# Designing a minibinder against a FeoA-like protein

The target is the ferrous iron transporter FeoA-like domain-containing protein from a candidate division Zixibacteria bacterium.

Target sequence: MRKRSVQSTSGETTLSKAQPGITFEMIGLDGGERMSERISSMGLNNHARFQVIANSGHGPVGIRVGWTTLGIGRGMAAKIRVRKIEAD

Starting binder: SLEIREVGGTLKFNIDLPDYRVKIEISPPEDGEEDEEFSKEERKEILRLVEKIANAKSKRELGRALADLIKYLMEKNLPFKIKAKPKSAEEEEQ

The predicted pose of the binder on its target:
Amino acid sequence: MRKRSVQSTSGETTLSKAQPGITFEMIGLDGGERMSERISSMGLNNHARFQVIANSGHGPVGIRVGWTTLGIGRGMAAKIRVRKIEAD
Amino acid sequence: SLEIREVGGTLKFNIDLPDYRVKIEISPPEDGEEDEEFSKEERKEILRLVEKIANAKSKRELGRALADLIKYLMEKNLPFKIKAKPKSAEEEEQ
């Protein structure tokens, strides 16, 4: 059995490239204080865990956090650094 | 009940159902676009879909209405935040 080609040594990617059906952890973002406030108001912060539920490559990236579903625009998703959670 | 607000171009809906609290925030697209208001067609379709949520009579109907709204928003490339929390679960937030 051959696993999908994922950089297991780093595990870091951006939310805009995150694969659907996988649980990720937010580890940082590439933006200033304004961007950080916007992300936090949507319910995401460092160490937040979420499942990616849809990512077609165009349009918002759909994620689920608890009782909340978010559609995050691709520009913002490209600035959110995430890491795959392998223990799930 | 259904409460509707618009703040800075974002449409906000608060829906208080007997067994659920639903909060919906829908923003116009920001990427590669000027700050734009929703078109009249978008506003009407969003309202129609949100009213389906507000009129849901069961958990199953609520789930379908939420899915319909999410599908529309994804197809229209509109960022959103939708929280649908059972009122029984609010005890755990204390």

None of these binders has been made or tested, so every structure and binding effect here is computed rather than measured.

## The target's Pro60 loop and Arg38

The first step makes three replacements in the binder: N77R, L78I and F80M. Loop residues Asn77 and Leu78 respectively rest against the target's Gly59 and graze its Pro60. Phe80, on the binder's fourth strand, covers target Thr69, Leu70 and Gly71, sharing a backbone hydrogen bond with the last.

In the prediction, the trio appears to compromise binding, so the starting design stays. Arg77 only brushes the target loop, Ile78 makes no lasting contact, and Met80 meets Gly71 alone, without the hydrogen bond. A flexible methionine probably covers this strand less well than a flat ring.

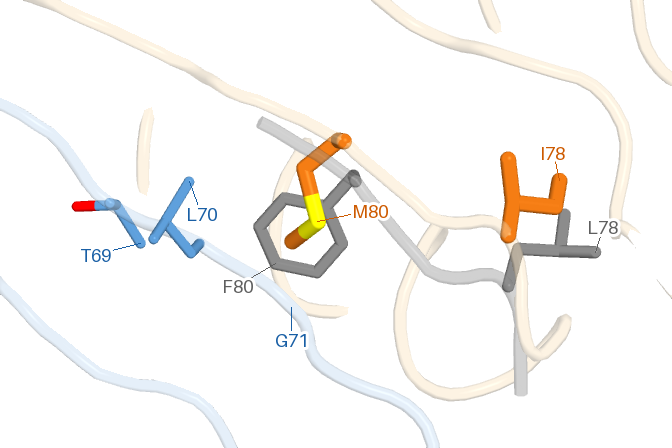
F80M and L78I near target Thr69, Leu70 and Gly71, with old side chains gray, new ones orange and target residues blue. Throughout, dashed lines are the polar contacts of just the one model drawn; the text goes by what most predictions agree on, which may be fewer bonds.

Next come S27D, N77H and K81A. The binder's Ser27 sits in a loop without a steady partner, Asn77 meets target Gly59, and Lys81 lies against target Thr68 and Leu70 while hydrogen bonding to the Ser41 backbone.

Predicted binding goes up, and all three replacements are carried forward. Asp27 forms a salt bridge with the target's Arg38, His77 spans its His58, Gly59 and Pro60, and Ala81 nestles against its Met42. The charge pair and broader loop contact plausibly both help, though their shares cannot be separated.

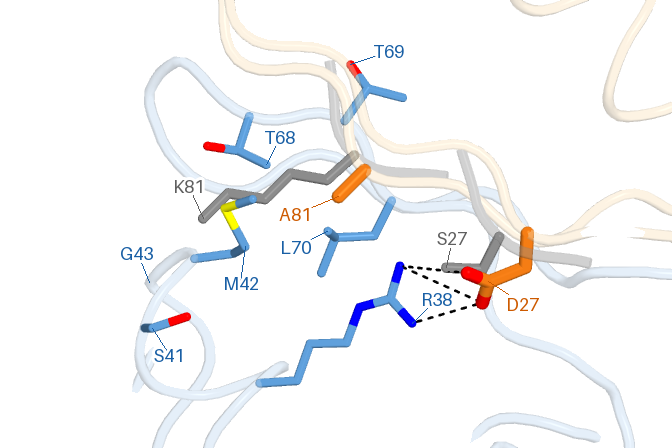
K81A and S27D with target Arg38, Ser41, Met42, Thr68 and Leu70.

D27A, I70M and M74I alter that salt-bridging aspartate and two residues of the binder's second helix: Ile70, which touches target Thr69, and Met74, which touches target Pro60.

The modelled complex is less tight than that of the best design so far. Met70 still reaches Thr69, but the salt bridge disappears, Ile74 only skims Pro60, and the binder's His77 loses that proline. Either the missing charge or the looser loop contact could be responsible.

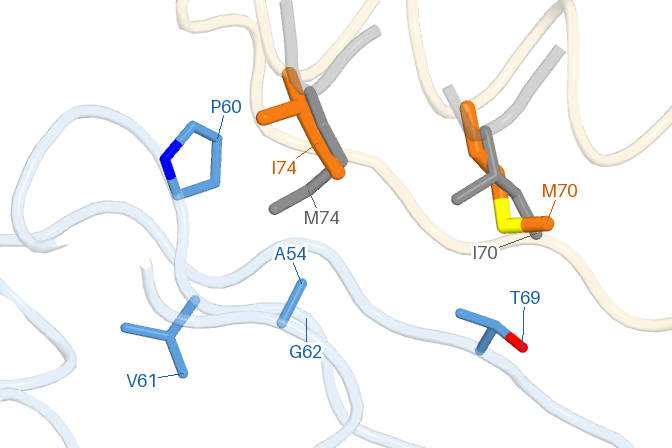
M74I and I70M beside target Pro60 and Thr69.

The next step combines M74W, P79V and I82H. Met74 leans on target Pro60, Pro79 lightly contacts target Pro60, Gly71 and Gly73, and Ile82 pairs its backbone with target Thr69.

The change seems to hurt predicted binding badly. The binder cannot be placed reliably on the target, so there are no new contacts to explain why.

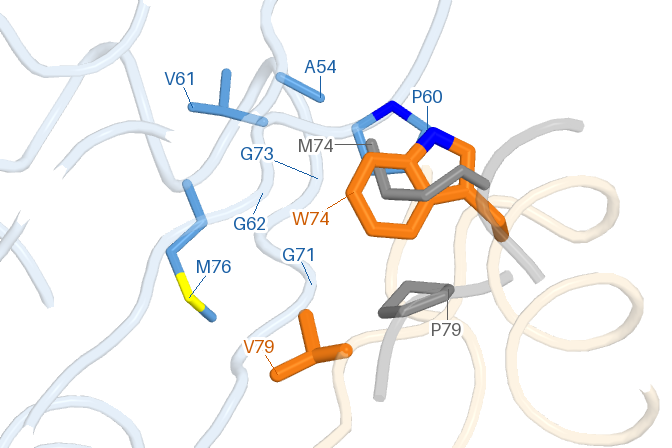
M74W and P79V with target Pro60, Gly71 and Gly73.

H77M, L78N and K83E follow. His77 lies across target residues 58 to 60, Leu78 grazes Pro60, and Lys83 rests on the target's Trp67.

Carrying these replacements, the binder is expected to bind much like the best design so far, which stays in place. Met77 preserves the whole loop contact, Asn78 remains peripheral, and Glu83 touches target Met42 as well as Trp67. Coverage of the loop may matter more at position 77 than histidine's particular chemistry.

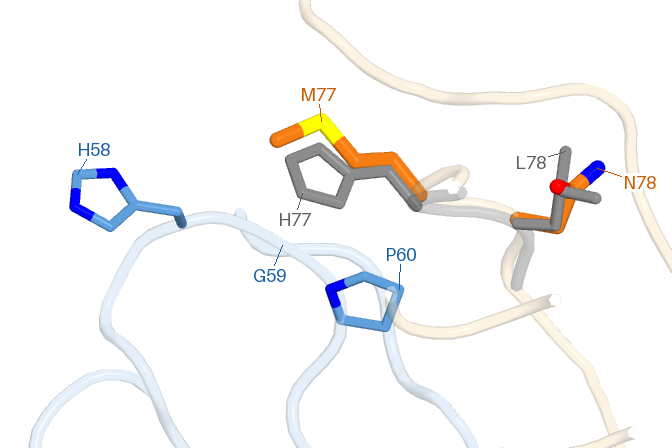
H77M and L78N against target His58, Gly59 and Pro60.

## Along the target from Trp67 to Gly71

I82F, A84L and A89V enlarge three side chains. Ile82 and Ala84 make backbone hydrogen bonds to target Thr69 and Trp67 respectively, while Ala89, in the binder's third helix, sits against Trp67.

The computed binding outlook is strongly negative. Both hydrogen bonds survive and Phe82 adds contact with Thr69, but Val89 hardly reaches Trp67. Extra bulk may fit poorly here, although the contacts do not explain so large a drop.

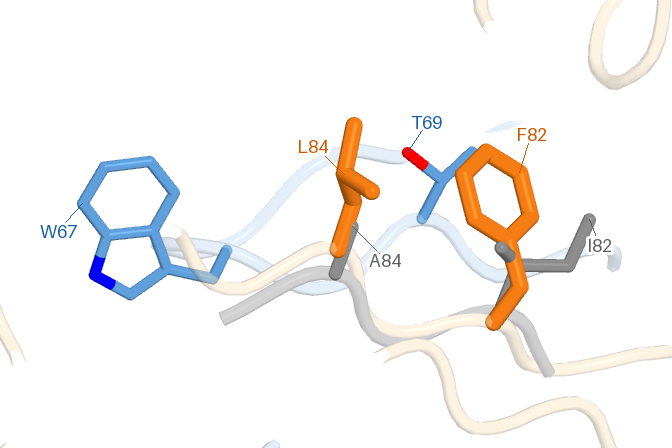
I82F and A84L alongside target Trp67 and Thr69.

Next are E25I, F80M and P86W. In the best design so far, Glu25 on the third strand forms a salt bridge with target Arg38, Phe80 covers target Thr69 through Gly71, and Pro86 lies against target Trp67.

In the model, this set appears to compromise binding severely. Neither Ile25 nor Trp86 holds on to the target, and Met80 retains only Gly71, this time with the hydrogen bond. Losses at three separate sites probably add up.

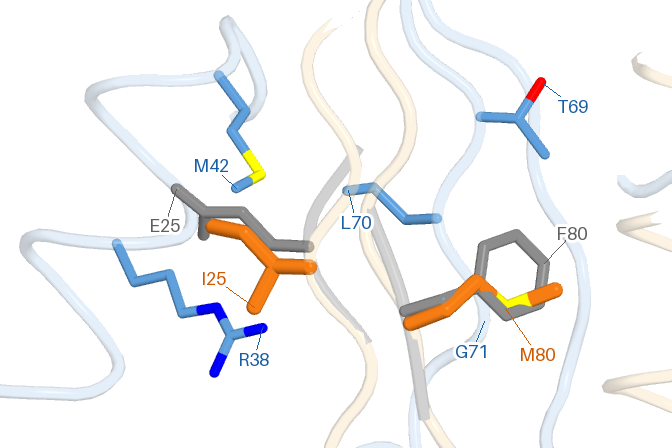
F80M and E25I with target Arg38, Thr69, Leu70 and Gly71.

M74Y, H77L and K85W replace the methionine on target Pro60, the histidine spanning that loop, and a lysine resting on target Trp67.

Computed binding goes down. Trp85 maintains the Trp67 contact, but Tyr74 only skims target Ala54, Pro60 and Gly62, and Leu77 sits loosely on the loop. Ringed or branched side chains may follow this surface less closely than the ones they replace.

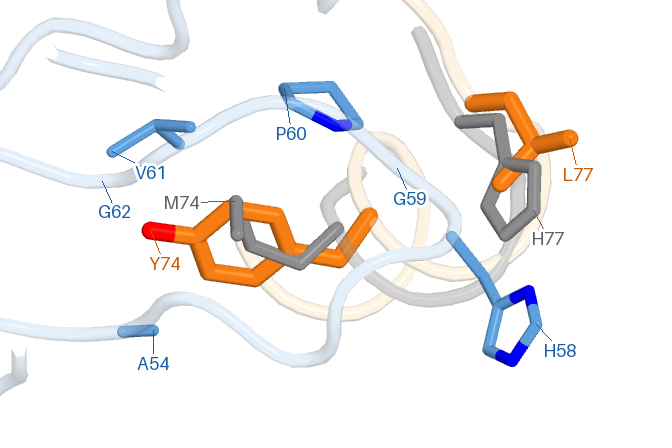
M74Y and H77L near target Ala54 and His58 through Gly62.

A81I, A84V and A89E each replace an alanine. Ala81 touches target Met42, Ala84 bonds to the backbone of target Trp67, and Ala89 sits against the same tryptophan.

This complex is predicted to hold together less tightly than that of the best design so far. Ile81 reaches target Arg38, Met42 and Leu70, and Val84 keeps the backbone bond, but Glu89 nearly leaves Trp67. A carboxylate may be a poor neighbor for that ring, and the added contacts at 81 do not rescue the set.

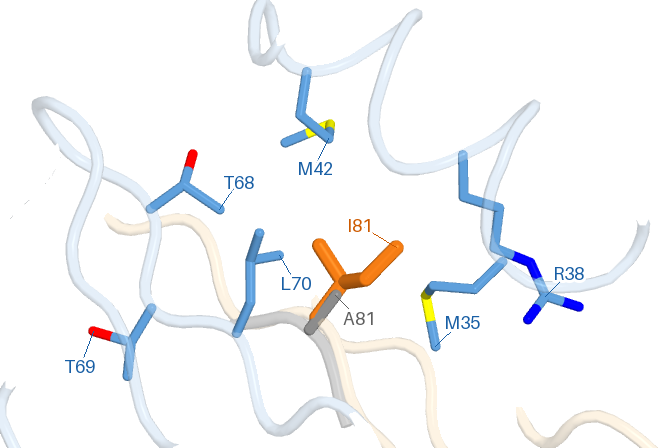
A81I among target Arg38, Met42 and Leu70.

A81I returns with M74V and A84W, replacing residues that meet target Met42, Pro60 and the Trp67 backbone respectively.

The combination seems to hurt modelled binding a great deal. Ile81 again spreads its contacts, Val74 holds Pro60 and Trp84 keeps the backbone bond, while the binder's His77 loses Pro60. That modest loss hardly explains the outcome; crowding along the strand is one possibility.

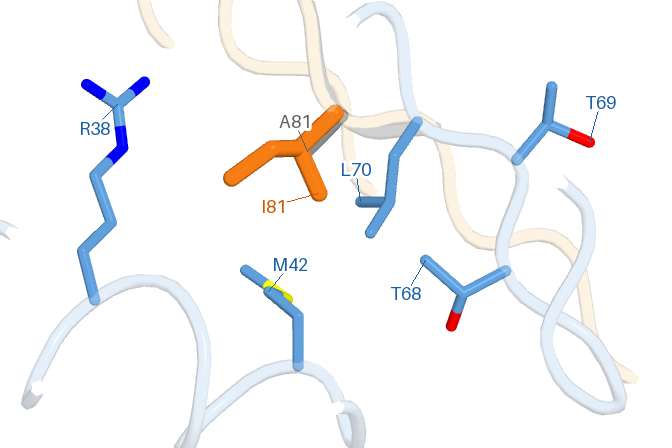
A81I with target Arg38, Met42 and Thr68 through Leu70.

Now come L78R, F80W and A84N. Leu78 is at the fringe of target Pro60, Phe80 covers target Thr69 through Gly71, and Ala84 pairs with target Trp67.

With these, the binder is predicted to bind worse than the best design so far. All three new residues make essentially the old contacts, leaving the decline unexplained. Touching the same partners does not guarantee an equally good fit.

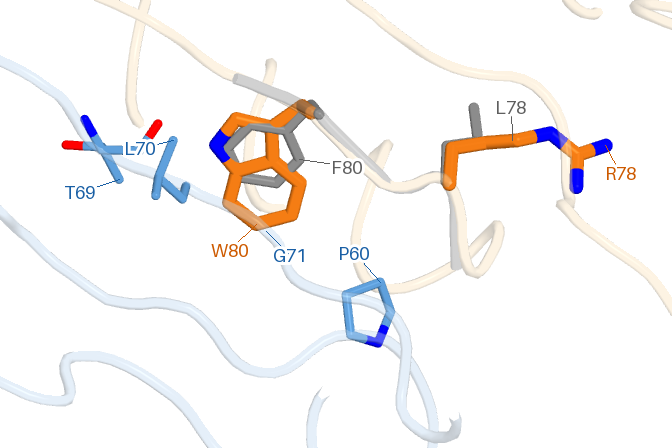
F80W and L78R near target Pro60 and Thr69 through Gly71.

## The binder's outer surface and the interface rim

D31G, E75K and E92A replace acidic residues in a binder loop, the second helix and the third helix. None has a steady partner on the target.

The predicted outlook is positive, and this becomes the best design so far, with all three carried forward. The new residues have no steady partners either, so contacts cannot explain the gain. A less negative overall charge or altered local flexibility might contribute.

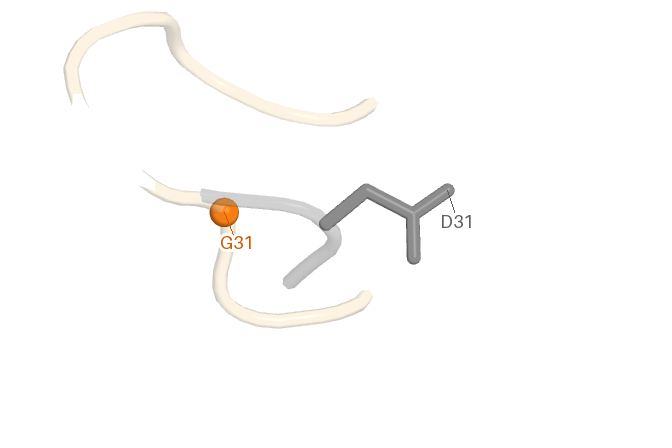
D31G, with no target residue close enough to be drawn.

The following step tries M74H, K83R and P86T. Met74 lies against target Pro60, while Lys83 and Pro86 both meet target Trp67.

As modelled, these appear to weaken binding. Arg83 keeps Trp67 and adds a hydrogen bond to target Thr68, but His74 only brushes the Pro60 region and Thr86 scarcely reaches Trp67. The new bond probably cannot repay the loss of close nonpolar contact.

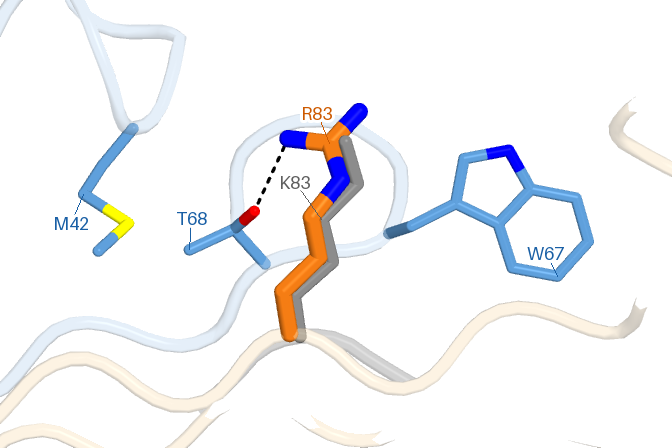
K83R beside target Met42, Trp67 and Thr68.

D27S, H77N and K83N restore two starting residues and shorten a lysine. Asp27 pairs with target Arg38, His77 spans the target's Pro60 loop, and Lys83 rests on its Trp67.

Expected binding goes down. The salt bridge vanishes, Asn77 holds only Pro60, and Asn83 trades Trp67 for a hydrogen bond to target Thr68. Elsewhere, binder Met74 gains target Gly62, but Ala81 and Ala89 lose their partners. This fits a useful role for Asp27 and His77 without isolating either.

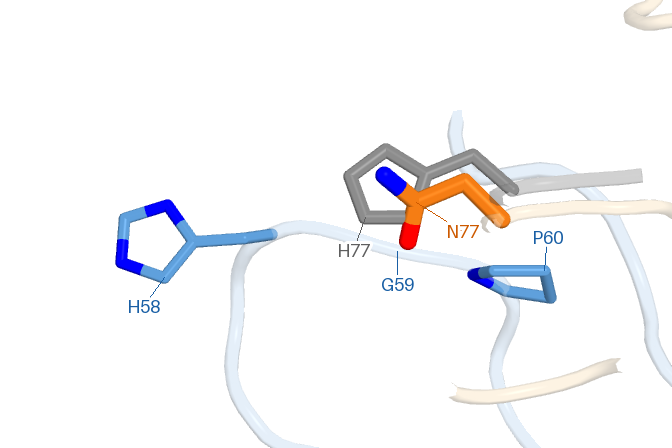
H77N next to target His58, Gly59 and Pro60.

Next come L78E, P79D and A84M. Leu78 and Pro79 both graze target Pro60, with Pro79 also near target Gly71 and Gly73, and Ala84 bonds to target Trp67.

The computed complex is less tight than that of the best design so far, and the binder shifts position. Glu78 bonds to the backbone of target Gly75, Asp79 engages target Met76 and forms a salt bridge with target Lys79, and Met84 now pairs with target Thr69. Binder Ile70 moves from Thr69 to Pro60, and His77 loses much of the loop. The new polar contacts seem to come at the price of a better strand alignment.

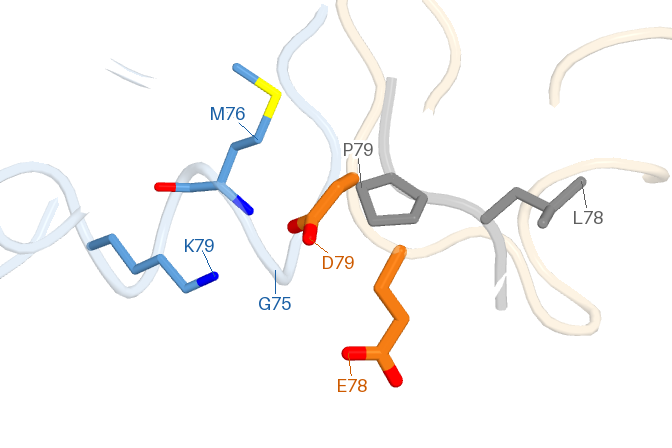
P79D and L78E near target Gly75, Met76 and Lys79, with the old binder laid onto the new pose.

## Around the target's Arg38 and Met42

K23R, E41K and E91L change the binder's third strand, first helix and third helix, at positions with no lasting target contact.

The change seems to do little to predicted binding and is not kept. Arg23 now reaches target Met42, while Lys41 and Leu91 remain unengaged. The extra contact may be worth little, or its companions may offset it.

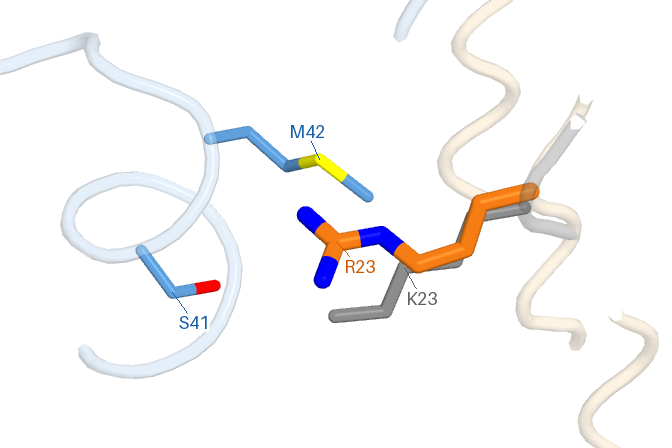
K23R near target Ser41 and Met42.

D27K, A81I and P86V replace the binder's partners for target Arg38, Met42 and Trp67 respectively.

Carrying them, the binder is expected to bind far worse than the best design so far. Lys27 loses the salt bridge, and Ile81 meets only target Leu70. Val86 comes away from Trp67, as do the binder's Lys85 and Ala89. Like charges near Arg38 and a loosened hold on the tryptophan are both plausible causes.

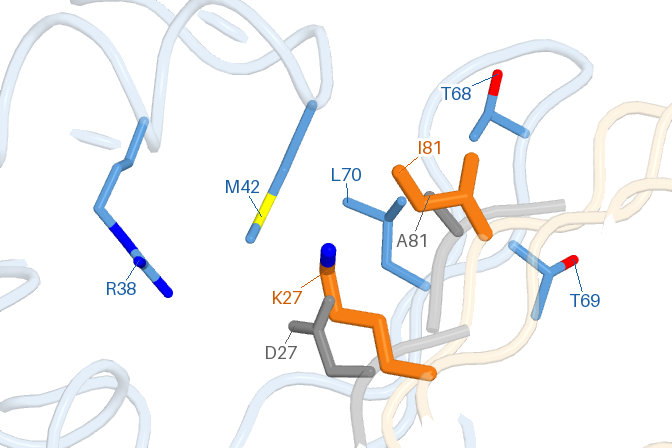
A81I and D27K with target Arg38, Met42 and Leu70.

Another step brings D27N, L78H and A89D. Asp27 pairs with target Arg38, Leu78 skims target Pro60, and Ala89 sits against target Trp67.

The modelled outlook is negative. His78 stays as peripheral as leucine, Asn27 only brushes Arg38, and Asp89 leaves Trp67. Asparagine has nearly aspartate's shape, which suggests that charge is what counts at 27, though the loss at 89 could also explain the decline.

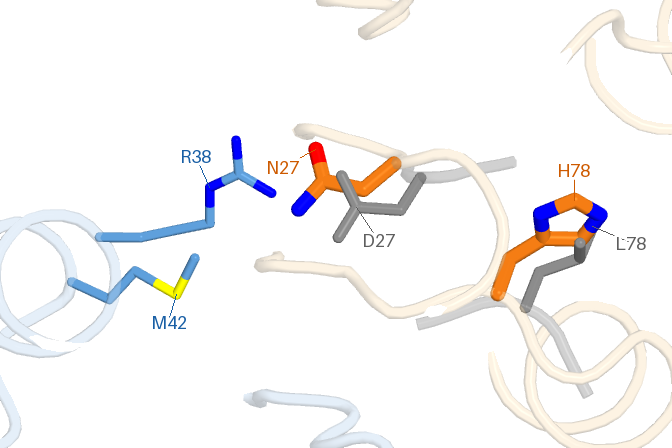
D27N and L78H, with target Arg38 and Met42 drawn.

## What this target wants

The best design overall carries S27D, D31G, E75K, N77H, K81A and E92A. It is predicted to bind far better than the starting design, with a confidently modelled interface.

Final binder: SLEIREVGGTLKFNIDLPDYRVKIEIDPPEGGEEDEEFSKEERKEILRLVEKIANAKSKRELGRALADLIKYLMKKHLPFAIKAKPKSAEEAEQ

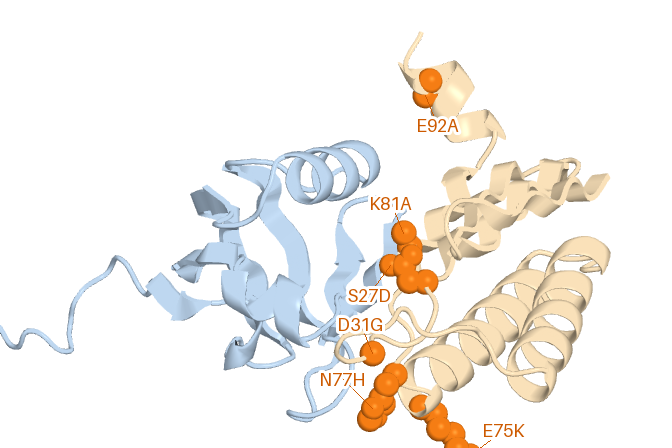
The whole final complex, with the target pale blue, the binder pale orange and side chains that differ from the start as orange spheres.

The predictions favor a binder strand whose residues 80, 82 and 84 pair by backbone hydrogen bonds with target Gly71, Thr69 and Trp67. Along it, they prefer phenylalanine at 80, isoleucine at 82 and small alanines at 81 and 84. The target's Trp67 is best surrounded by the binder's long Lys83 and Lys85 side chains and its compact Pro86 and Ala89.

Beyond the strand, they favor acidic residues at binder positions 25 and 27 to meet target Arg38, and nonpolar Ile70 and Met74 against target Thr69 and Pro60. Position 77 does best with a side chain that covers the whole His58 to Pro60 loop, as histidine and methionine do. Removing the acids at 31, 75 and 92 together is also favored, for reasons that remain unclear.

The predictions argue against neutral or positive residues at 27, larger ones at 84, acids at 89, and replacing Met74, Phe80 or Pro86. Because every step changes three residues at once, each of these preferences is an inference, firmest where it recurs in different combinations.